# Substitutions in a nanobody against a Parabasalia GNAT family acetyltransferase

The target was a GNAT family acetyltransferase from Parabasalia.

Target sequence: MLRHLTVRPGRFSDGDFVKTQIIKLSLLAEGFKTMPKIRGIDETWKKIINDPKSPVFIAEENGKPVCACTTSLNYQLHRGGEVLYIQELSVDESARKSGAGKAILEALEKYCKEKGIVAIDLTQPPPKSGYDEIRNKFYQKNGYELTGMGRTKEFQHNFVFE

Starting nanobody, numbered sequentially along the chain: EVQLVESGGGLVQAGGSLRLSCAASGSISNLYDEGWYRQAPGKQRVVVASIDTFFFTEYSNSVKGRFTISRDNAKNTVYLQMNSLKPEDTAVYYCWLQLRNDTKYWGQGTQVTVSS

Computed backbone of the complex, before any changes:
Amino acid sequence: MLRHLTVRPGRFSDGDFVKTQIIKLSLLAEGFKTMPKIRGIDETWKKIINDPKSPVFIAEENGKPVCACTTSLNYQLHRGGEVLYIQELSVDESARKSGAGKAILEALEKYCKEKGIVAIDLTQPPPKSGYDEIRNKFYQKNGYELTGMGRTKEFQHNFVFE
Amino acid sequence: EVQLVESGGGLVQAGGSLRLSCAASGSISNLYDEGWYRQAPGKQRVVVASIDTFFFTEYSNSVKGRFTISRDNAKNTVYLQMNSLKPEDTAVYYCWLQLRNDTKYWGQGTQVTVSS
């Protein structure tokens, strides 16, 4: 039986699912040994929900959330328009290889086309595991090109453990 | 606060068409989705159609291909175009509007009656 995937906007009551997915993603992406907590995650979720420039995309399988994607919209002068930035994209382990990640990308692209958004951007952290290779291939297969390096200067470190 | 006003209901013969409107007034920020429920006499309310801010629509199986939901953002109005109406479509139709913060609003309903 083929799985039925749909994509919808996120809402406040998706918070437990989204926050759980983002914490799991952070464990993998940062190479942590134990599950982190994120100081400020609840207040940041409230800010995302109240910000029309922070759309959230939820993929569902048979009515159950299985993938979360947080985004932001920003203007870029050199692009001459608005760009959608993928902040986080996490497929729940129960739905890996279901096509949920691709369904999200298709929804983002449809959204961008309808809104006149000129590009989708994202930043991948440096490779730390085989998961990074799978993620890199995922974006490459879907037409996302490498365009440069990212740089970060951190002023607060909000990962906490216990 | 948001107020929803439905219009466009009435009596129509089977095979006919109606267009329902749901106009929203008041302060709307961060819309999540809108849609229509219907309730036939002695039955539970069931979702008929919805439209979200990503332009995705959903329809119940009983109305797919016959009903079309759409939105006019300039007028803060959602429409339900109902074609090829059947007596089974007879119900009170209610619109709803939900915000991203989960707040939900309902209209008072408009009667649709489809005669054989």

All structures and binding outcomes described here were computed predictions, not measurements.

Design 1. F55I: no real change in predicted binding. In the binder's CDR2, Phe55 had rested against Glu114 on a target helix. The smaller isoleucine found no steady partner, while binder Thr53 gained a backbone hydrogen bond to target Lys115. The loss and the gain may have offset each other, or neither may have mattered much. The starting nanobody remained the current lead.

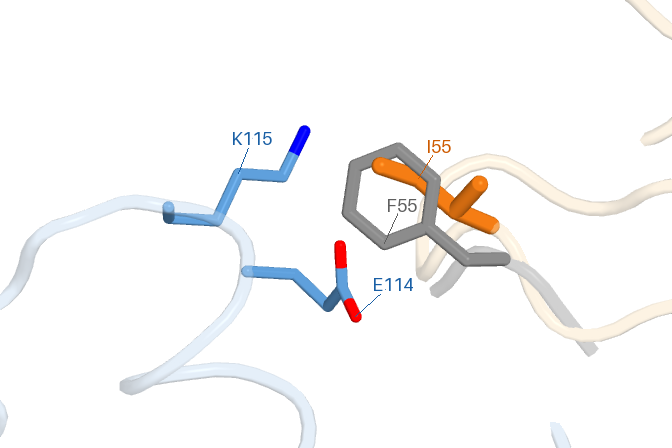
F55I with target Glu114 and Lys115, showing the old side chain in gray, the new one in orange and target residues in blue. Only one of the repeated predictions is pictured each time, with dashes for its possible hydrogen bonds; only those that persist from model to model count as bonds in the text.

Design 2. Given T53S, the model expected improved binding. Thr53 in CDR2 had only grazed target Pro9, Tyr111 and Lys115, and serine kept just the light touch on Pro9, so no new contact explained the gain. Serine retains threonine's hydroxyl but lacks its methyl branch, which may have let the loop settle more comfortably. This design became the current lead.

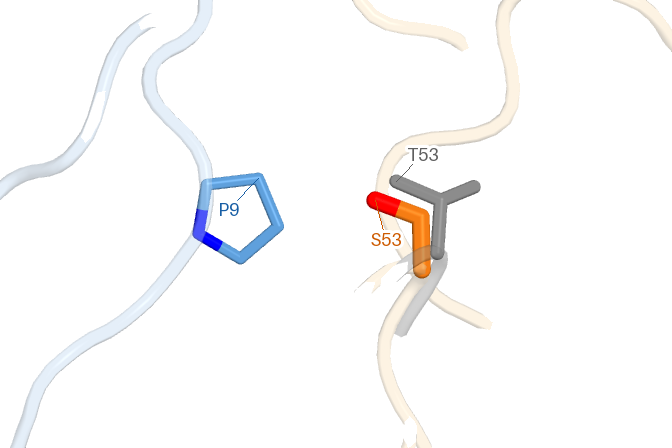
T53S beside target Pro9.

Design 3. R100N was flagged for a possible large loss of affinity. Arg100 in CDR3 had made a backbone-to-backbone hydrogen bond with target Phe12, lain against Ile49, and hydrogen bonded to the backbone of Asp51 and Ser54. With asparagine, the binder could not be placed reliably on the target. Arginine offers a long aliphatic stem tipped with several hydrogen bond donors, and the short amide probably could not span the same site. The substitution was dropped.

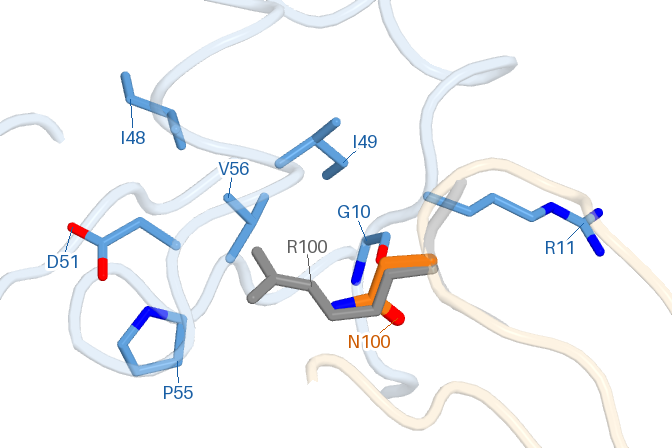
R100N among target Gly10, Arg11, Ile48, Ile49, Asp51, Pro55 and Val56.

Design 4. With Y32K+D52E introduced, predicted affinity fell sharply. In the current lead, Tyr32 of CDR1 lay along target Pro9, Gly10 and Arg11 and hydrogen bonded to Arg8 and Arg11, while Asp52 of CDR2 touched Pro9. The variant gave no trustworthy binding arrangement. Lysine removed a flat ring and would have brought a positive charge near two target arginines, and the longer glutamate may have crowded Pro9. Either could have been responsible, and neither was kept.

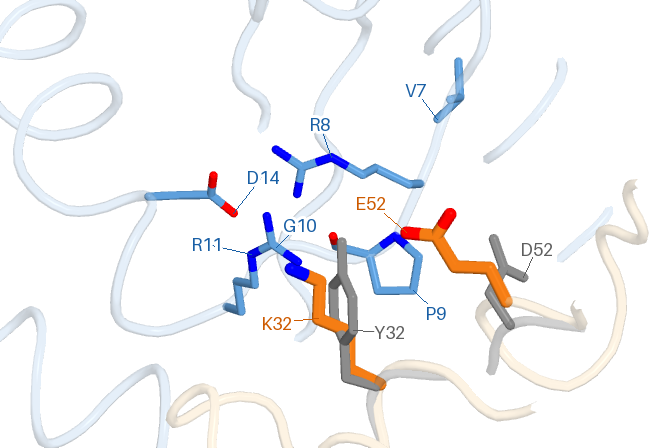
Y32K+D52E laid onto the earlier design's pose, with target Val7 through Arg11 and Asp14.

Design 5. When F55I was introduced into the current lead, now carrying Ser53, modeled binding held steady. This time isoleucine preserved the contact that phenylalanine made with target Glu114. The substitution had therefore been neutral both with and without that contact, suggesting that the interface depended little on it or on an aromatic ring at binder position 55. Phe55 stayed.

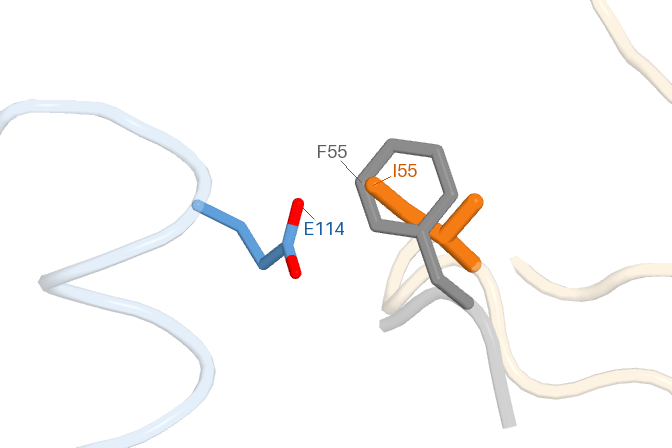
F55I beside target Glu114.

Design 6. S53P: a worse binder, by prediction. Proline sat more firmly against target Pro9 than serine had, and binder Arg100 gained a hydrogen bond to the backbone of target Gly10. These added contacts did not account for the decline. Proline restricts the backbone and has neither an amide hydrogen nor a hydroxyl, so it may have strained CDR2 at a cost greater than the extra packing repaid. Ser53 was retained.

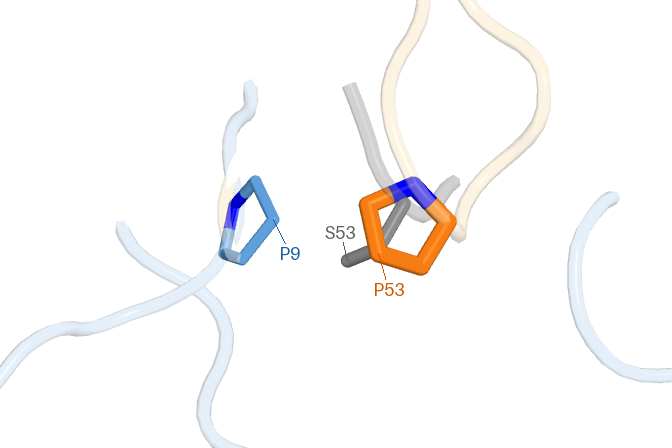
S53P beside target Pro9.

Design 7. Given E58I, binding was expected to be essentially unaltered. Glu58 in CDR2 only brushed target Thr6, and isoleucine made no lasting contact. Exchanging a charged side chain for a hydrophobic one is a large chemical change, so the indifference suggested that this position lay at the margin of the interface. The current lead was unchanged.

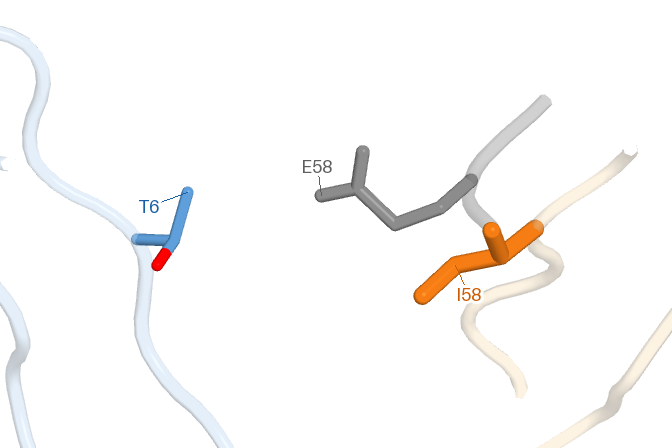
E58I with target Thr6.

Design 8. E58K+N101S was flagged for a possible gain in affinity. Lys58 gave up the faint contact with target Thr6, while Ser101 in CDR3 skimmed target Phe12 and Ile49 much as asparagine had. The contacts thus offered no explanation. Since E58I had been neutral, simply removing the negative charge seemed an unlikely cause, but the effects of the added positive charge and the smaller CDR3 residue could not be separated. Both substitutions were carried into the current lead.

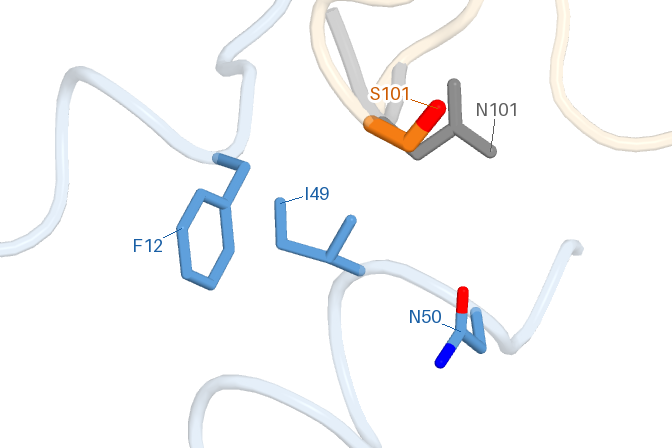
N101S with target Phe12, Ile49 and Asn50.

Design 9. With Y32L+R100M introduced, computed affinity dropped steeply. Binder Tyr32 had covered target Pro9 through Arg11 and hydrogen bonded to Arg8. Binder Arg100 had leaned on target Ile49 and bonded to the backbone of Phe12, Ile48, Asp51 and Ser54. No dependable complex emerged for the variant. Leucine and methionine offer hydrophobic bulk, but their side chains cannot donate hydrogen bonds, which suggested that bulk alone was insufficient at one or both positions. The pair was discarded.

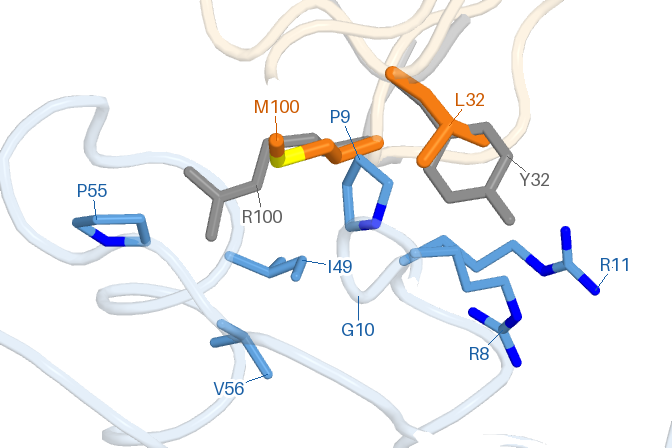
Y32L+R100M with target Arg8 through Arg11, Ile49, Pro55 and Val56.

Design 10. When N30T was introduced into the current lead, predicted binding improved. Asn30 in CDR1 had touched only target Asn50, whereas threonine reached both Asn50 and Pro52, and neighboring binder Ser29 also came to rest on Pro52. Threonine's methyl group plausibly suited the nonpolar proline ring in this target loop. The gain came even though binder Asp102 lost its salt bridge with target Arg11, implying that this charge pair was dispensable. The design became the current lead.

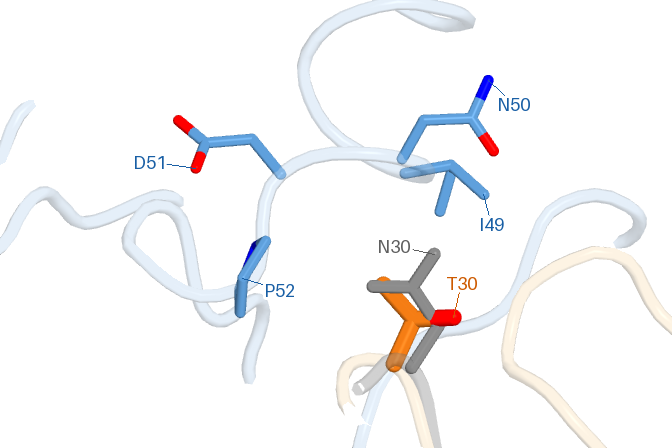
N30T with target Ile49, Asn50, Asp51 and Pro52.

Design 11. D52F: a weaker binder in the model. Binder Asp52 had contacted target Pro9, and phenylalanine extended this to Arg8, but binder Phe54 lost its own contact with Arg8. The new ring apparently competed with its CDR2 neighbor for the same surface. It also removed a negative charge near a positively charged target strand, which may have added to the cost. Asp52 was kept.

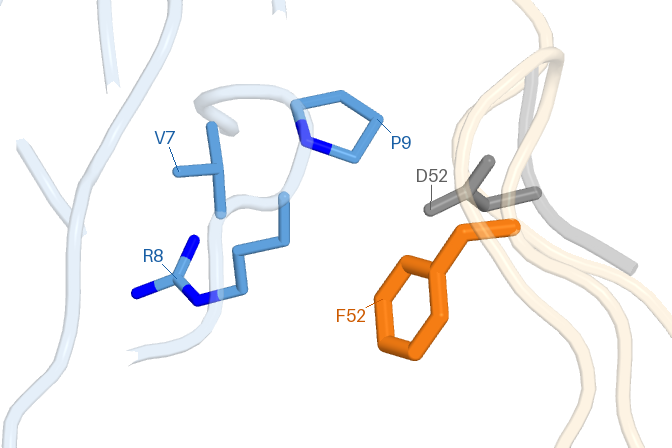
D52F with target Val7, Arg8 and Pro9.

Design 12. Given F54N+D102G, the model expected diminished binding. Phe54 in CDR2 had nestled among target Arg8, Pro9, Phe57 and Tyr111, of which asparagine reached only Pro9 and Phe57. In CDR3, glycine lost Asp102's packing against target Phe12 and Ser13 and its hydrogen bonds to Ser13. Binder Ser29 also left target Pro52, and binder Tyr32 lost its hydrogen bond to Arg8. New contacts from binder Phe55 and Phe56 to target Tyr111 and Ala107, respectively, apparently did not compensate. Either substitution could have caused the decline, and both were dropped.

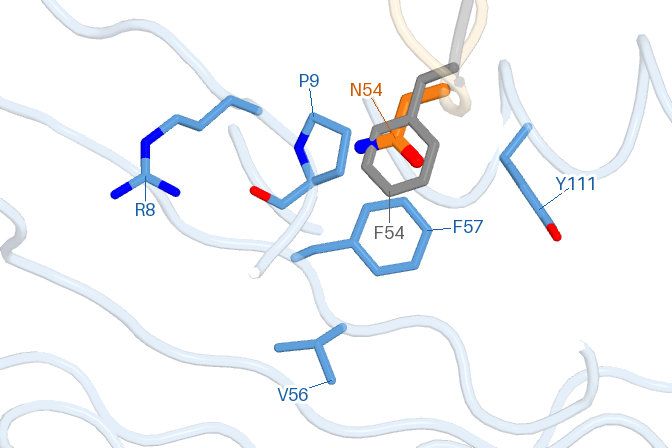
F54N with target Arg8, Pro9, Val56, Phe57 and Tyr111.

Design 13. S53I+F54W was flagged for a possible steep fall in affinity. Isoleucine lost serine's slight contact with target Pro9, tryptophan touched the same target residues as Phe54, and binder Tyr32 gained a hydrogen bond to the Pro9 backbone. Little in these contacts explained so large an effect. Enlarging adjacent residues may have crowded CDR2, consistent with serine having outperformed threonine and proline at position 53, although tryptophan's share remained unknown. The current lead stood.

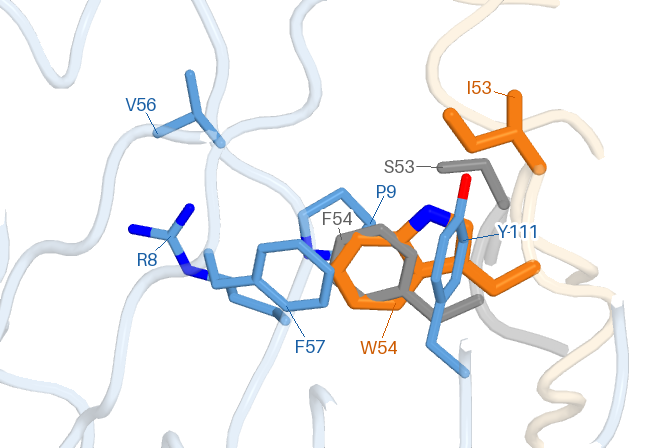
S53I+F54W with target Arg8, Pro9, Val56, Phe57 and Tyr111.

Design 14. With S29A introduced, predicted affinity stayed about level. Alanine at this CDR1 position lay against target Pro52 just as serine had. A proline ring offers a nonpolar surface, so the contact probably had no need for serine's hydroxyl. With no advantage from the substitution, Ser29 remained.

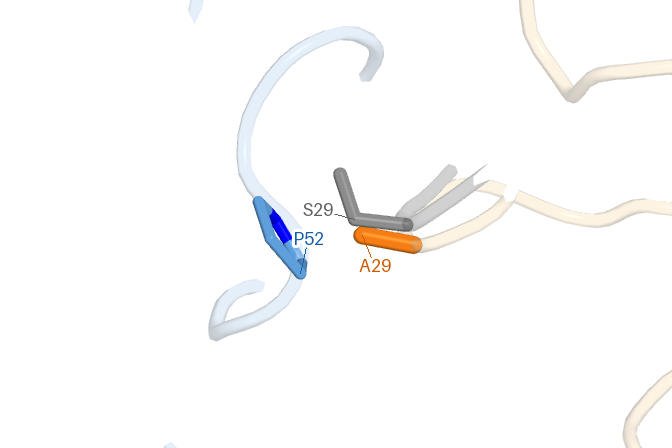
S29A beside target Pro52.

Design 15. When K104E was introduced into the current lead, computed binding held steady. Neither lysine nor glutamate at this CDR3 position made a persistent contact with the target. Even a full charge reversal was tolerated, presumably because the side chain lay outside the interface. Lys104 was retained.

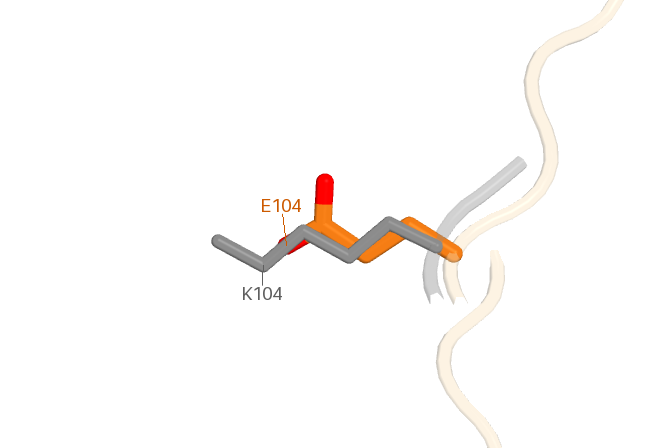
K104E, with no target residue near enough to be drawn.

Design 16. D52R: a far worse binder, as modeled. Arginine still touched target Pro9, but binder Phe56 lost its contact with Lys110 on the target helix. A long, positive side chain near target Arg8 could have caused both repulsion and crowding. Phenylalanine had also fared poorly here, as had glutamate in combination with Y32K, so a preference for a short acidic residue was a reasonable inference. The substitution was not adopted.

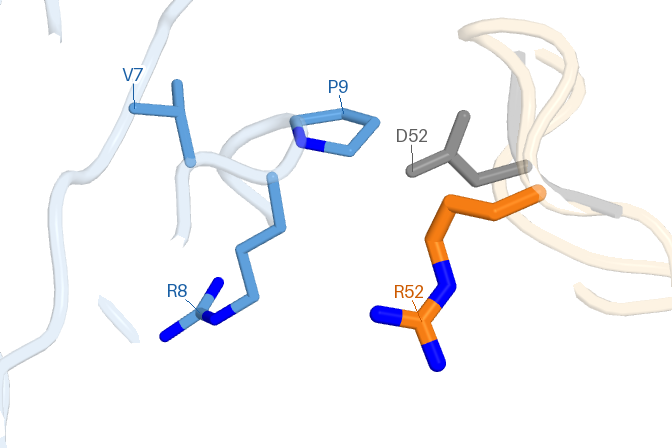
D52R with target Val7, Arg8 and Pro9.

The best design overall was design 10, which carried N30T+T53S+E58K+N101S. It was predicted to bind far better than the starting nanobody, with moderate confidence in the modeled interface.

Final sequence: EVQLVESGGGLVQAGGSLRLSCAASGSISTLYDEGWYRQAPGKQRVVVASIDSFFFTKYSNSVKGRFTISRDNAKNTVYLQMNSLKPEDTAVYYCWLQLRSDTKYWGQGTQVTVSS

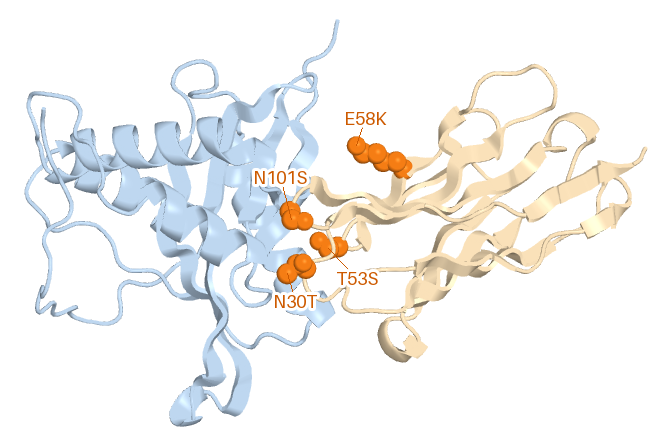
The final complex, with the target in pale blue, the binder in pale orange and the side chains of N30T+T53S+E58K+N101S as orange spheres.

For this target, the predictions favored a binder that covered the stretch from Arg8 to Ser13 and the neighboring surface from Ile49 to Ser54. The clearest requirement was binder Arg100, with the length and hydrogen bond donors to reach the target backbone. Binder Tyr32 supplied a ring over target Pro9 through Arg11 and a hydrogen bond to Arg8. Binder Phe54 filled the patch formed by target Arg8, Pro9, Phe57 and Tyr111, and binder Asp102 provided a short polar partner for target Ser13. Every design that replaced Tyr32, Phe54 or Asp102 did worse, although none of them was changed alone.

Around that core, the predictions favored compact binder residues: threonine at 30 against target Pro52, and aspartate at 52 and serine at 53 beside target Pro9. Lys58 and Ser101 were beneficial as a pair, while positions 29, 55 and 104 tolerated the substitutions tried without improving. The changes to avoid were shortening Arg100, placing bulk or positive charge at 52, putting proline at 53, and enlarging 53 and 54 together. The predicted gains came from changes at the rim of the interface that left its central side chains in place.